# Side-chain replacements in a minibinder against pyridoxamine 5'-phosphate oxidase

The target was a pyridoxamine 5'-phosphate oxidase from unclassified Deltaproteobacteria, possibly a single domain of it.

Target sequence: MDLRTYFEENQGHGVLSTANDKGEVGIAMFAKPHVMDDGTVAFIMQHKLTHANLQTNPHAAYLFIEAEPEGGKKWAGKRLILRMKGEEEDTERLYAMRRHARDPGDKVRFLVFFEVMKVLPLTGTGEEG

Starting 63-residue binder: SRDWRDRFRALLREYYDDDDVDSIMSMISTPEDIRRFVALLNQDNELDPKSKAALLEAIRALA

Computed backbone of the complex, before any changes:
Amino acid sequence: MDLRTYFEENQGHGVLSTANDKGEVGIAMFAKPHVMDDGTVAFIMQHKLTHANLQTNPHAAYLFIEAEPEGGKKWAGKRLILRMKGEEEDTERLYAMRRHARDPGDKVRFLVFFEVMKVLPLTGTGEEG
Amino acid sequence: SRDWRDRFRALLREYYDDDDVDSIMSMISTPEDIRRFVALLNQDNELDPKSKAALLEAIRALA
């Protein structure tokens, strides 16, 4: 199952981890990404710790935990190993992707694009379950 | 009647963008699920320390 279909079909909880150029880590809760036609993934964010880290270190990881894992498993999900590719600031595309957001306010937002370097199961090798 | 889920959603909107609030709420079916969110929040450092402390205290007050 490709990532676009996977995230379209699964609800869950996500965490995006980044680091600055000194290796100091950030951890932030993020909704599942938007999967682009070329296979990259995108997150919408404001300028806080995560966005600041990405300005000097392109590496990131996204942990996604499924709300309703199949097959009687207690835990299922994916880990994405990511590398920042580029970004857009306050574009029409960004705000169109927010869907049904009623009040964007005056805050500046970024649509940040990542290459997906690796896709891993939530648990190690995934053989238990 | 107004329930704990509506109050929790309103609280989250003070700290998170709409899409992130919706994502968090998709995992919250019972009050026990809020404990799982609190565990994640304790690890989150995207929020400044004052905001994180305020949110944690407000969550406790919902009980």

The site spanned target strand residues Gly12 to Val15, Val25 to Met29 and His34, loop residues including Phe30, Ala31, Lys48 and His100, and helical Leu49, Thr50 and Arg98. All structures and binding effects were computed, not measured. Each mutant was built from and compared with the template, the best design up to that point, which began as the starting binder.

## 1. Phe37Leu

Phe37, in the binder's third helix, rested against target Met29. The predicted effect of Phe37Leu on target engagement was negligible, and the template was kept.

Leucine also reached Met29. Binder Ile24 gained contact with that methionine and Asp44 lost some, while Glu46 lost a hydrogen bond to the target's Leu49 backbone. An aromatic ring seemed dispensable here, since another hydrophobic side chain served about as well.

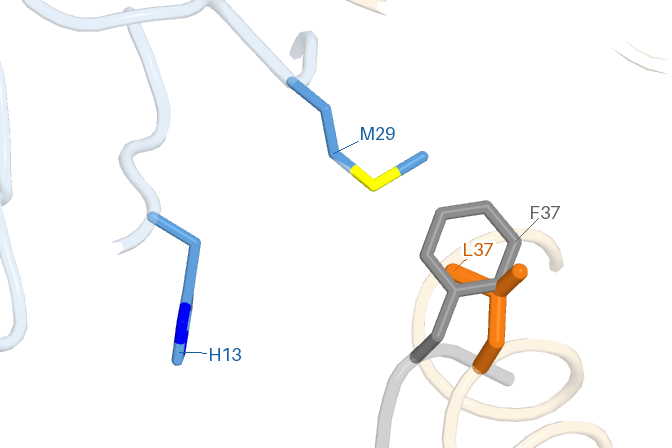
Phe37Leu near target His13 and Met29, with the old side chain gray, the new one orange and target residues blue. Throughout, dashed lines are the polar contacts of just the one model drawn; the description keeps to bonds found in a majority of the models.

## 2. Asp19Met

Asp19, in the binder's second helix, only grazed target Ala31, His34, Arg98 and Arg99. If tested, Asp19Met would be expected to come out far behind the template, so it was dropped.

The mutant could not be placed reliably on the target. Removing a negative charge near two arginines may have cost attraction that needed no close contact.

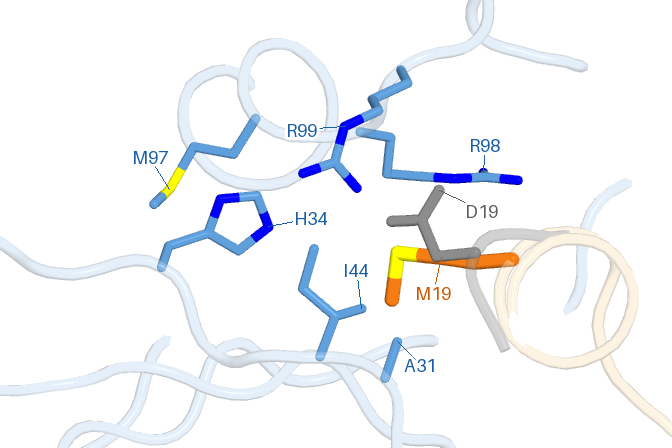
Asp19Met with target Ala31, His34, Arg98 and Arg99.

## 3. Ser26Ala and Glu46Arg

Binder Ser26, in the second helix, lay at the fringe of target Gln11, Gly12 and Ala67. Glu46, in a binder loop, touched target Ala28, Lys48 and Thr50 and hydrogen-bonded to the Leu49 and Thr50 backbone and the Thr50 side chain. Predicted affinity after Ser26Ala and Glu46Arg was sharply reduced, and neither was kept.

No dependable binding mode emerged. The charge reversal looked the more disruptive change, but this pair alone could not assign blame.

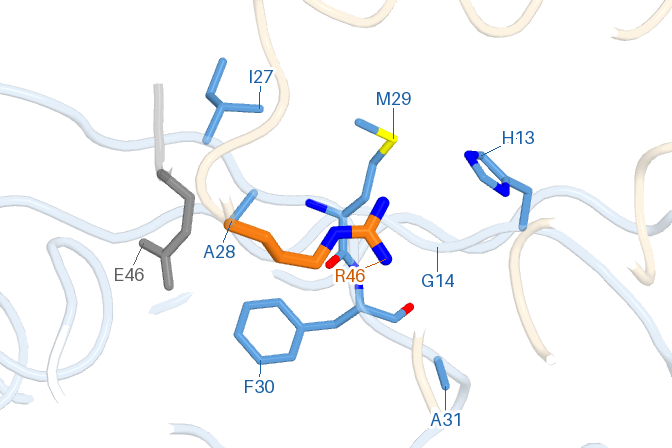
Glu46Arg, laid onto the template's pose, with target Ile27, Ala28, Met29 and Phe30.

## 4. Arg13Tyr and Leu40Trp

Arg13, in the binder's first helix, sat near the like charge of target Arg102, and Leu40, in the third, leaned on target His13. Relative to the template, Arg13Tyr with Leu40Trp greatly weakened the predicted association, and both were discarded.

The complex had no well-defined arrangement. Any relief of charge repulsion may have been outweighed by the bulk of the new rings, though their effects were not separated.

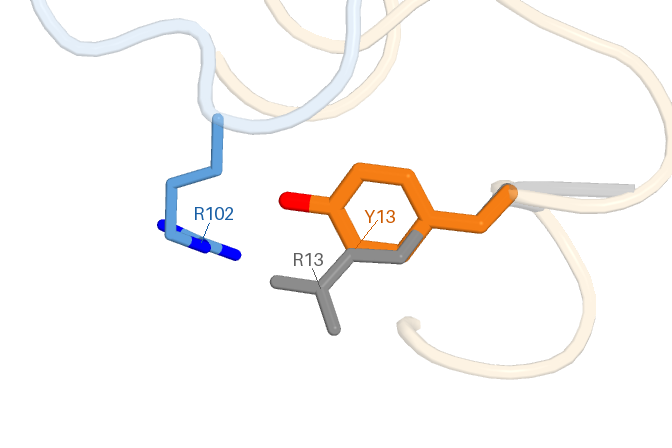
Arg13Tyr, laid onto the template's pose, beside target Arg102.

## 5. Glu46Arg

This replacement came alone, removing the binder carboxylate that bonded to target Leu49 and Thr50. Its computed effect on target engagement was a steep decline, so the template stood.

Again the binder's position was uncertain, showing that Glu46Arg could do the damage without Ser26Ala. Backbone NH groups at the start of a helix favor an acceptor such as a carboxylate. Arginine is a long, positive donor, and it would also have faced target Lys48.

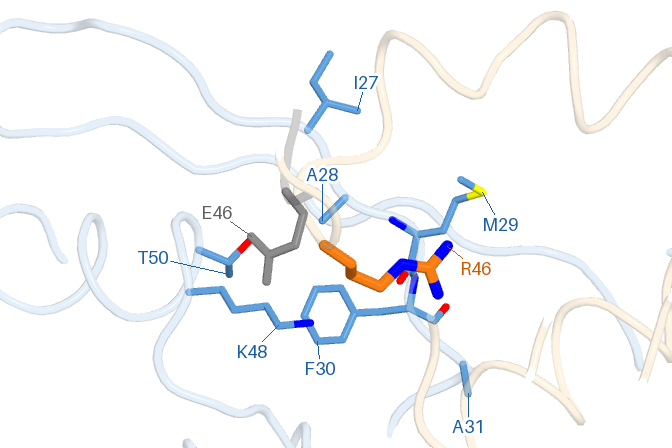
Glu46Arg, superposed on the template's pose, with target Ala28, Phe30, Lys48 and Thr50.

## 6. Asn45His and Glu46Thr

Binder loop residue Asn45 touched target Gly26 and Leu49, hydrogen-bonded to the Val25 and Ile27 backbone, and paired its own backbone with Ile27. Its neighbor Glu46 held target Leu49 and Thr50. In a test, Asn45His with Glu46Thr should fall far behind the template, according to the prediction, and the pair was set aside.

No credible docked structure resulted. Losing an amide and a carboxylate together probably disturbed the loop's hydrogen bonds, with each one's share unknown.

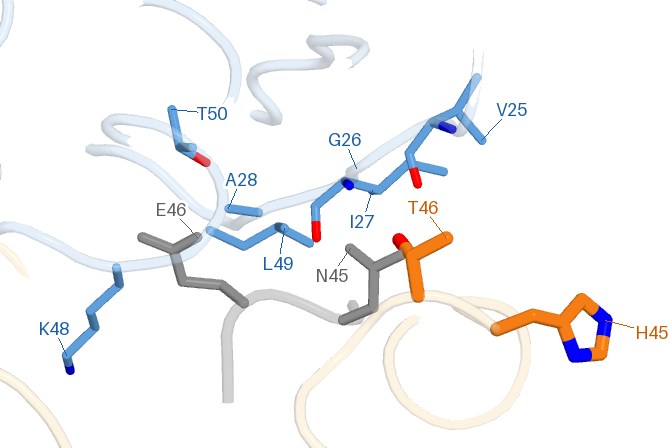
Asn45His and Glu46Thr, laid onto the template's pose, with target Val25, Gly26, Ile27, Leu49 and Thr50.

## 7. Asp19Val

This replacement put a branched hydrophobe at binder Asp19, on the edge of target His34, Arg98 and Arg99. Modelled affinity after Asp19Val was reduced, and the aspartate stayed.

The loss was smaller than with methionine, although the placement was again unreliable. Two differently shaped hydrophobes had both fallen short, suggesting that charge or polarity mattered here.

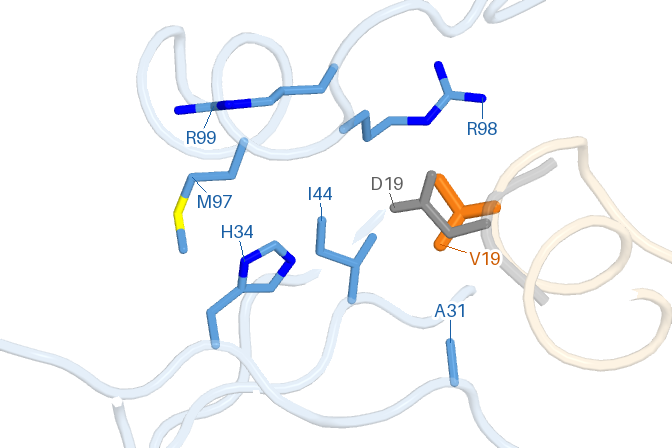
Asp19Val, superposed on the template's pose, with target Ala31, His34, Arg98 and Arg99.

## 8. Glu46Asp

Shortening binder Glu46 by one methylene preserved the charge that faced target Lys48, Leu49 and Thr50. Relative to the template, Glu46Asp strengthened the predicted association, and this mutant became the new template.

Aspartate made the same hydrogen bonds and still touched target Ala28 and Lys48, with less nonpolar contact to Thr50. Elsewhere, binder Ser26 met target Gly12, while Asp17 and Asp18 lost their salt bridges to target Arg98. The shorter side chain plausibly held its carboxylate in place with less flexibility to give up.

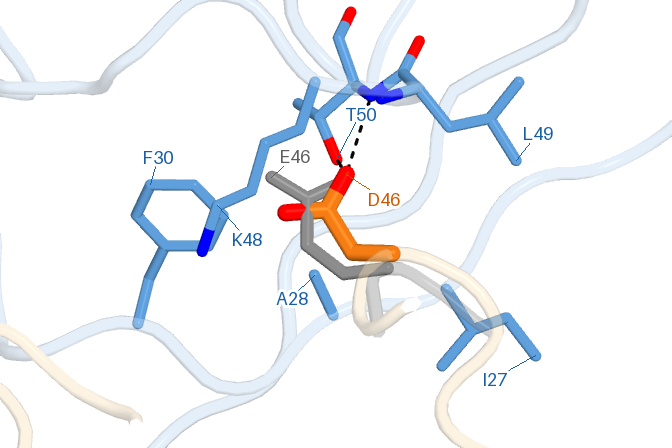
Glu46Asp with target Ala28, Lys48, Leu49 and Thr50.

## 9. Asn45Gln

Binder Asn45 ran along the target strand from Val25 to Ile27 and touched Leu49. Asn45Gln left predicted target engagement comparable to the template's and was not adopted.

Glutamine kept the Gly26 and Leu49 contacts and both bonds to Ile27, but not the bond to Val25. Binder Asp46 gained contact with target Thr50. Either amide apparently fitted, provided the pairing with Ile27 survived.

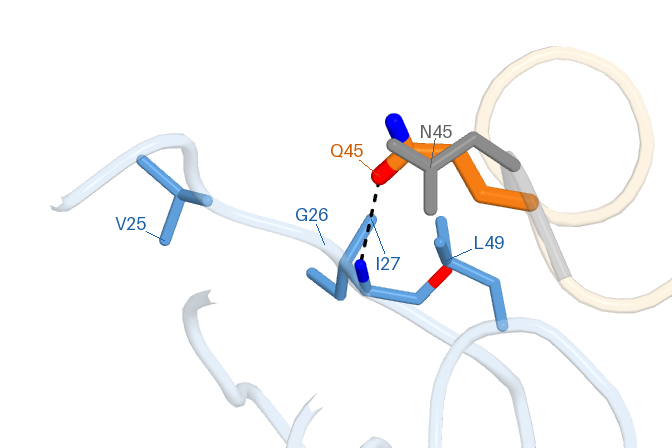
Asn45Gln with target Val25, Gly26, Ile27 and Leu49.

## 10. Tyr16Glu

Tyr16, in a binder loop, only brushed target Met29. If tested, Tyr16Glu would be expected to come out behind the template, which was retained.

Glutamate formed a salt bridge with target Lys48, and binder Tyr15, Asp18 and Asp19 gained polar links to target Lys48, Arg98 and His34, respectively. However, binder Asp18, Asp22 and Ser23 lost theirs to target Arg102, His100 and Gly12. The new charge pair may have drawn the binder into a less favorable position.

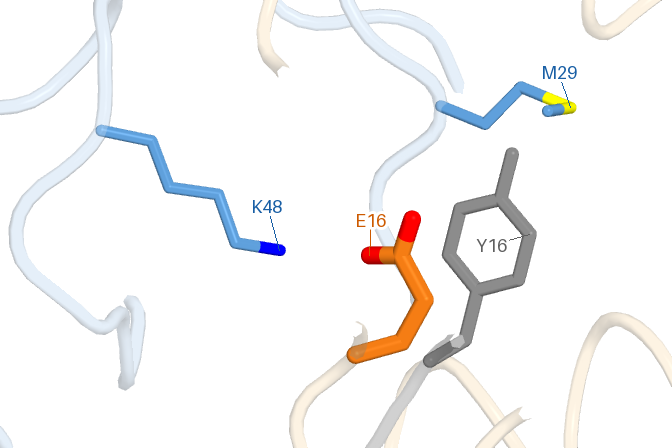
Tyr16Glu with target Met29 and Lys48.

## 11. Asp20Met and Gln43Ala

Asp20, in the binder's second helix, hydrogen-bonded to the backbone of target Ala31, while Gln43, in the third, hardly reached target Ile27. Predicted affinity after Asp20Met and Gln43Ala was improved, and both entered the template.

Methionine settled against target Met29 and Phe30, and alanine remained marginal. Binder Tyr16, Asp17 and Asp19 gained contacts with target Arg102, Arg98 and Ala31, respectively, while hydrogen bonds to target Arg99 and His100 disappeared. Covering a hydrophobic patch offered a plausible explanation, but neither replacement was tried alone.

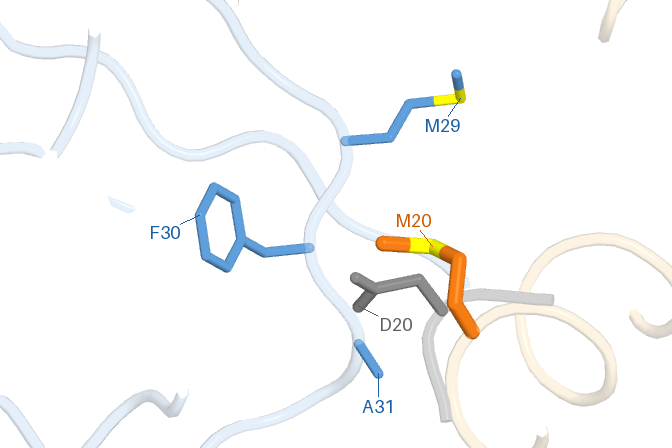
Asp20Met with target Met29, Phe30 and Ala31.

## 12. Met20Trp

The newly installed binder Met20 lay on target Met29 and Phe30. Relative to the template, Met20Trp severely weakened the modelled association, so methionine remained.

The mutant found no trustworthy position. Hydrophobicity alone was evidently insufficient, and the rigid indole was probably too large for a space that suited a flexible chain.

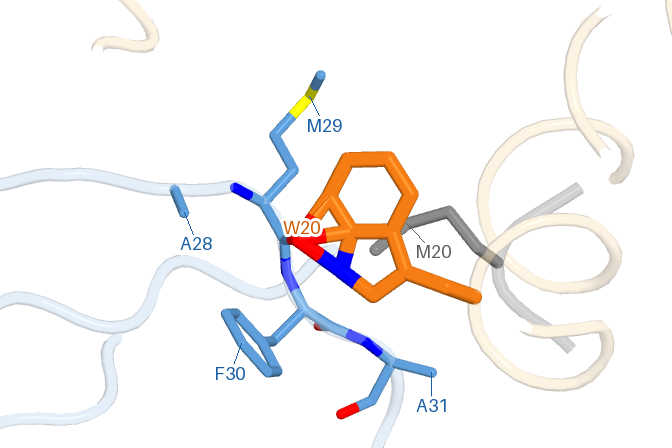
Met20Trp with target Ala28, Met29, Phe30 and Ala31.

## 13. Asp22Leu and Asp46Tyr

Asp22, in the binder's second helix, had only a glancing contact with target His100, whereas Asp46 was hydrogen-bonded to target Leu49 and Thr50. The predicted effect of Asp22Leu with Asp46Tyr on engagement was a large reduction, and neither was carried forward.

The binding geometry was unresolved. Losing the well-connected Asp46 seemed the likelier cause, though the leucine might have contributed.

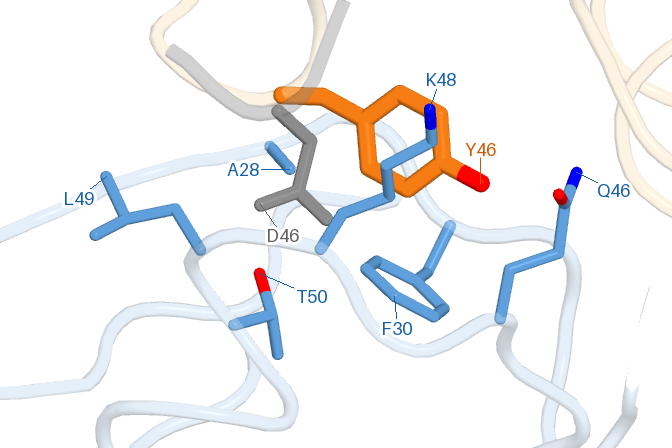
Asp46Tyr with target Ala28, Phe30, Lys48, Leu49 and Thr50.

## 14. Arg2Pro and Asn45Gln

Arg2, near the binder's amino terminus, had no lasting contact with the target. Binder Asn45 now touched target Gly26 and Leu49 and bonded to Ile27. If tested, Arg2Pro with Asn45Gln would be expected to come out ahead of the template, and this mutant took its place.

Glutamine reproduced the asparagine's contacts, and proline stayed clear of the interface. Binder Arg13 lost its contacts with target Arg102, including a backbone hydrogen bond and an unfavorable approach of like charges. The contacts did not clearly explain the gain. Asn45Gln had been neutral in an earlier template, but Arg2Pro was never isolated, so neither could take the credit.

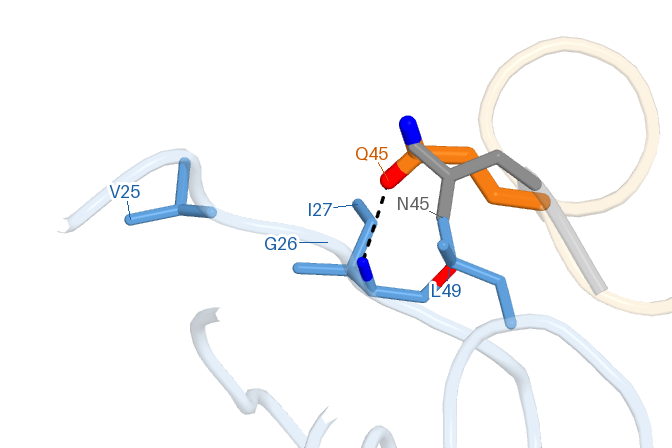
Asn45Gln with target Val25, Gly26, Ile27 and Leu49.

## 15. Asp46Phe

Binder Asp46 still nestled among target Ala28, Lys48 and Thr50, bonding to Leu49 and Thr50. Computed affinity after Asp46Phe was greatly reduced, and the template was unchanged.

No reliable complex was obtained. A phenyl ring cannot stand in for a carboxylate's hydrogen bonds, and it probably crowded this polar niche as well.

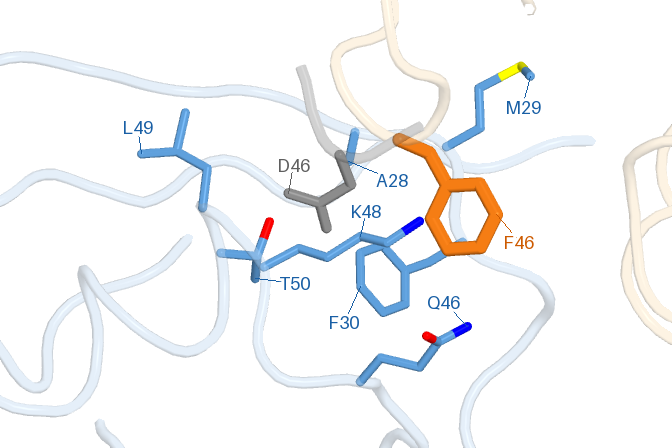
Asp46Phe with target Ala28, Phe30, Lys48, Leu49 and Thr50.

## 16. Asp46Glu

This replacement restored the original residue at binder position 46, where aspartate held target Leu49 and Thr50. Relative to the template, Asp46Glu greatly weakened the predicted association and was rejected.

Glutamate kept the bonds to Thr50, touched target Ala28 and Phe30, and made a backbone hydrogen bond with Lys48, but lost the bond to Leu49. The extra methylene probably pushed the carboxylate out of register. Glutamate had reached Leu49 in the starting binder, so the fit seemed to depend on context, but both comparisons favored aspartate.

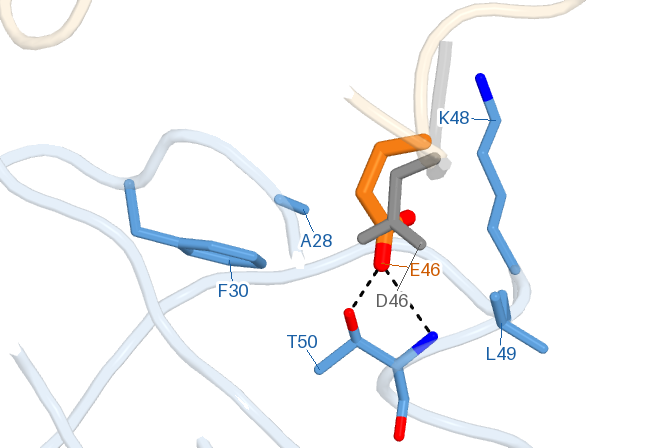
Asp46Glu with target Ala28, Phe30, Lys48, Leu49 and Thr50.

## 17. Asp46Tyr

Here tyrosine alone replaced the binder aspartate bonded to target Leu49 and Thr50. The modelled effect on target engagement was a large drop, so Asp46 stayed.

The binder could not be positioned with any certainty. A hydroxyl on a bulky ring apparently substituted for the compact carboxylate no better than phenylalanine had, and the loss did not require Asp22Leu.

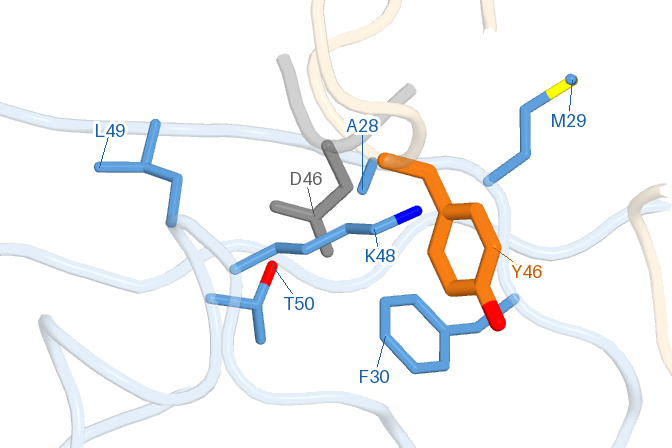
Asp46Tyr with target Ala28, Met29, Lys48, Leu49 and Thr50.

## 18. Ser23Arg and Asp44Leu

Ser23, in the binder's second helix, hydrogen-bonded to the target's Gly12 backbone and touched Ala31. Binder loop residue Asp44 lay against target Ala28 and Met29 and bonded to the Met29 backbone. If tested, Ser23Arg with Asp44Leu would be expected to trail the template by a wide margin, and both were discarded.

No convincing pose was found. Arginine may have been too large, and leucine's side chain could not hydrogen-bond, so either could have been responsible.

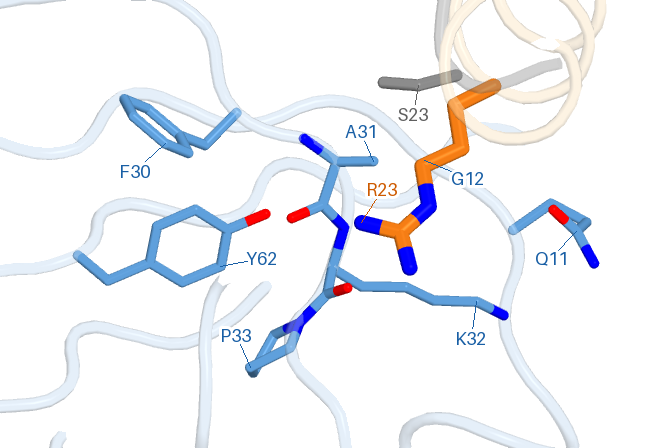
Ser23Arg, laid onto the template's pose, with target Gln11, Gly12, Phe30 and Ala31.

## The resulting design

The best design was mutant 14, carrying Arg2Pro, Asp20Met, Gln43Ala, Asn45Gln and Glu46Asp. It was predicted to bind far better than the starting binder, with a confidently modelled interface.

Final sequence: SPDWRDRFRALLREYYDDDMVDSIMSMISTPEDIRRFVALLNADQDLDPKSKAALLEAIRALA

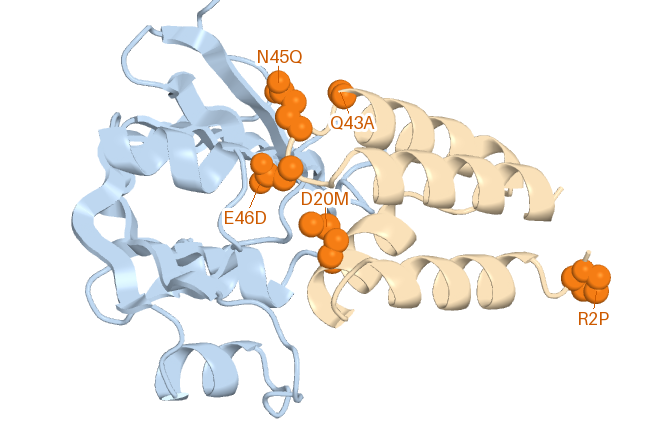
The final complex, with the target pale blue, the binder pale orange and side chains that differ from the start as orange spheres.

## What this target wants from a binder

The predictions favored a binder loop that satisfied the target's exposed backbone. Position 46 was the most clearly demanding, preferring a short carboxylate against target Leu49 and Thr50 over glutamate, arginine or an aromatic ring. Position 45 accepted asparagine or glutamine alongside target Ile27, and Asp44 bonded to the target's Met29 backbone.

Beside this loop, the favored design covered target Met29 with binder Met20, Phe37 and Leu40. Met20 also reached target Phe30, and binder Met27 lay on target His13. Leucine could serve at position 37, but tryptophan at 20 was strongly disfavored. Small polar Ser23 and Ser26 bonded to the target's Gly12 backbone, and binder Asp18 to target His100.

The predictions argued against hydrophobes at binder position 19, near the target's arginines, and against adding a salt bridge at position 16 at the expense of existing contacts. Overall they favored compact polar groups at the target's backbone and moderately sized hydrophobes over Met29.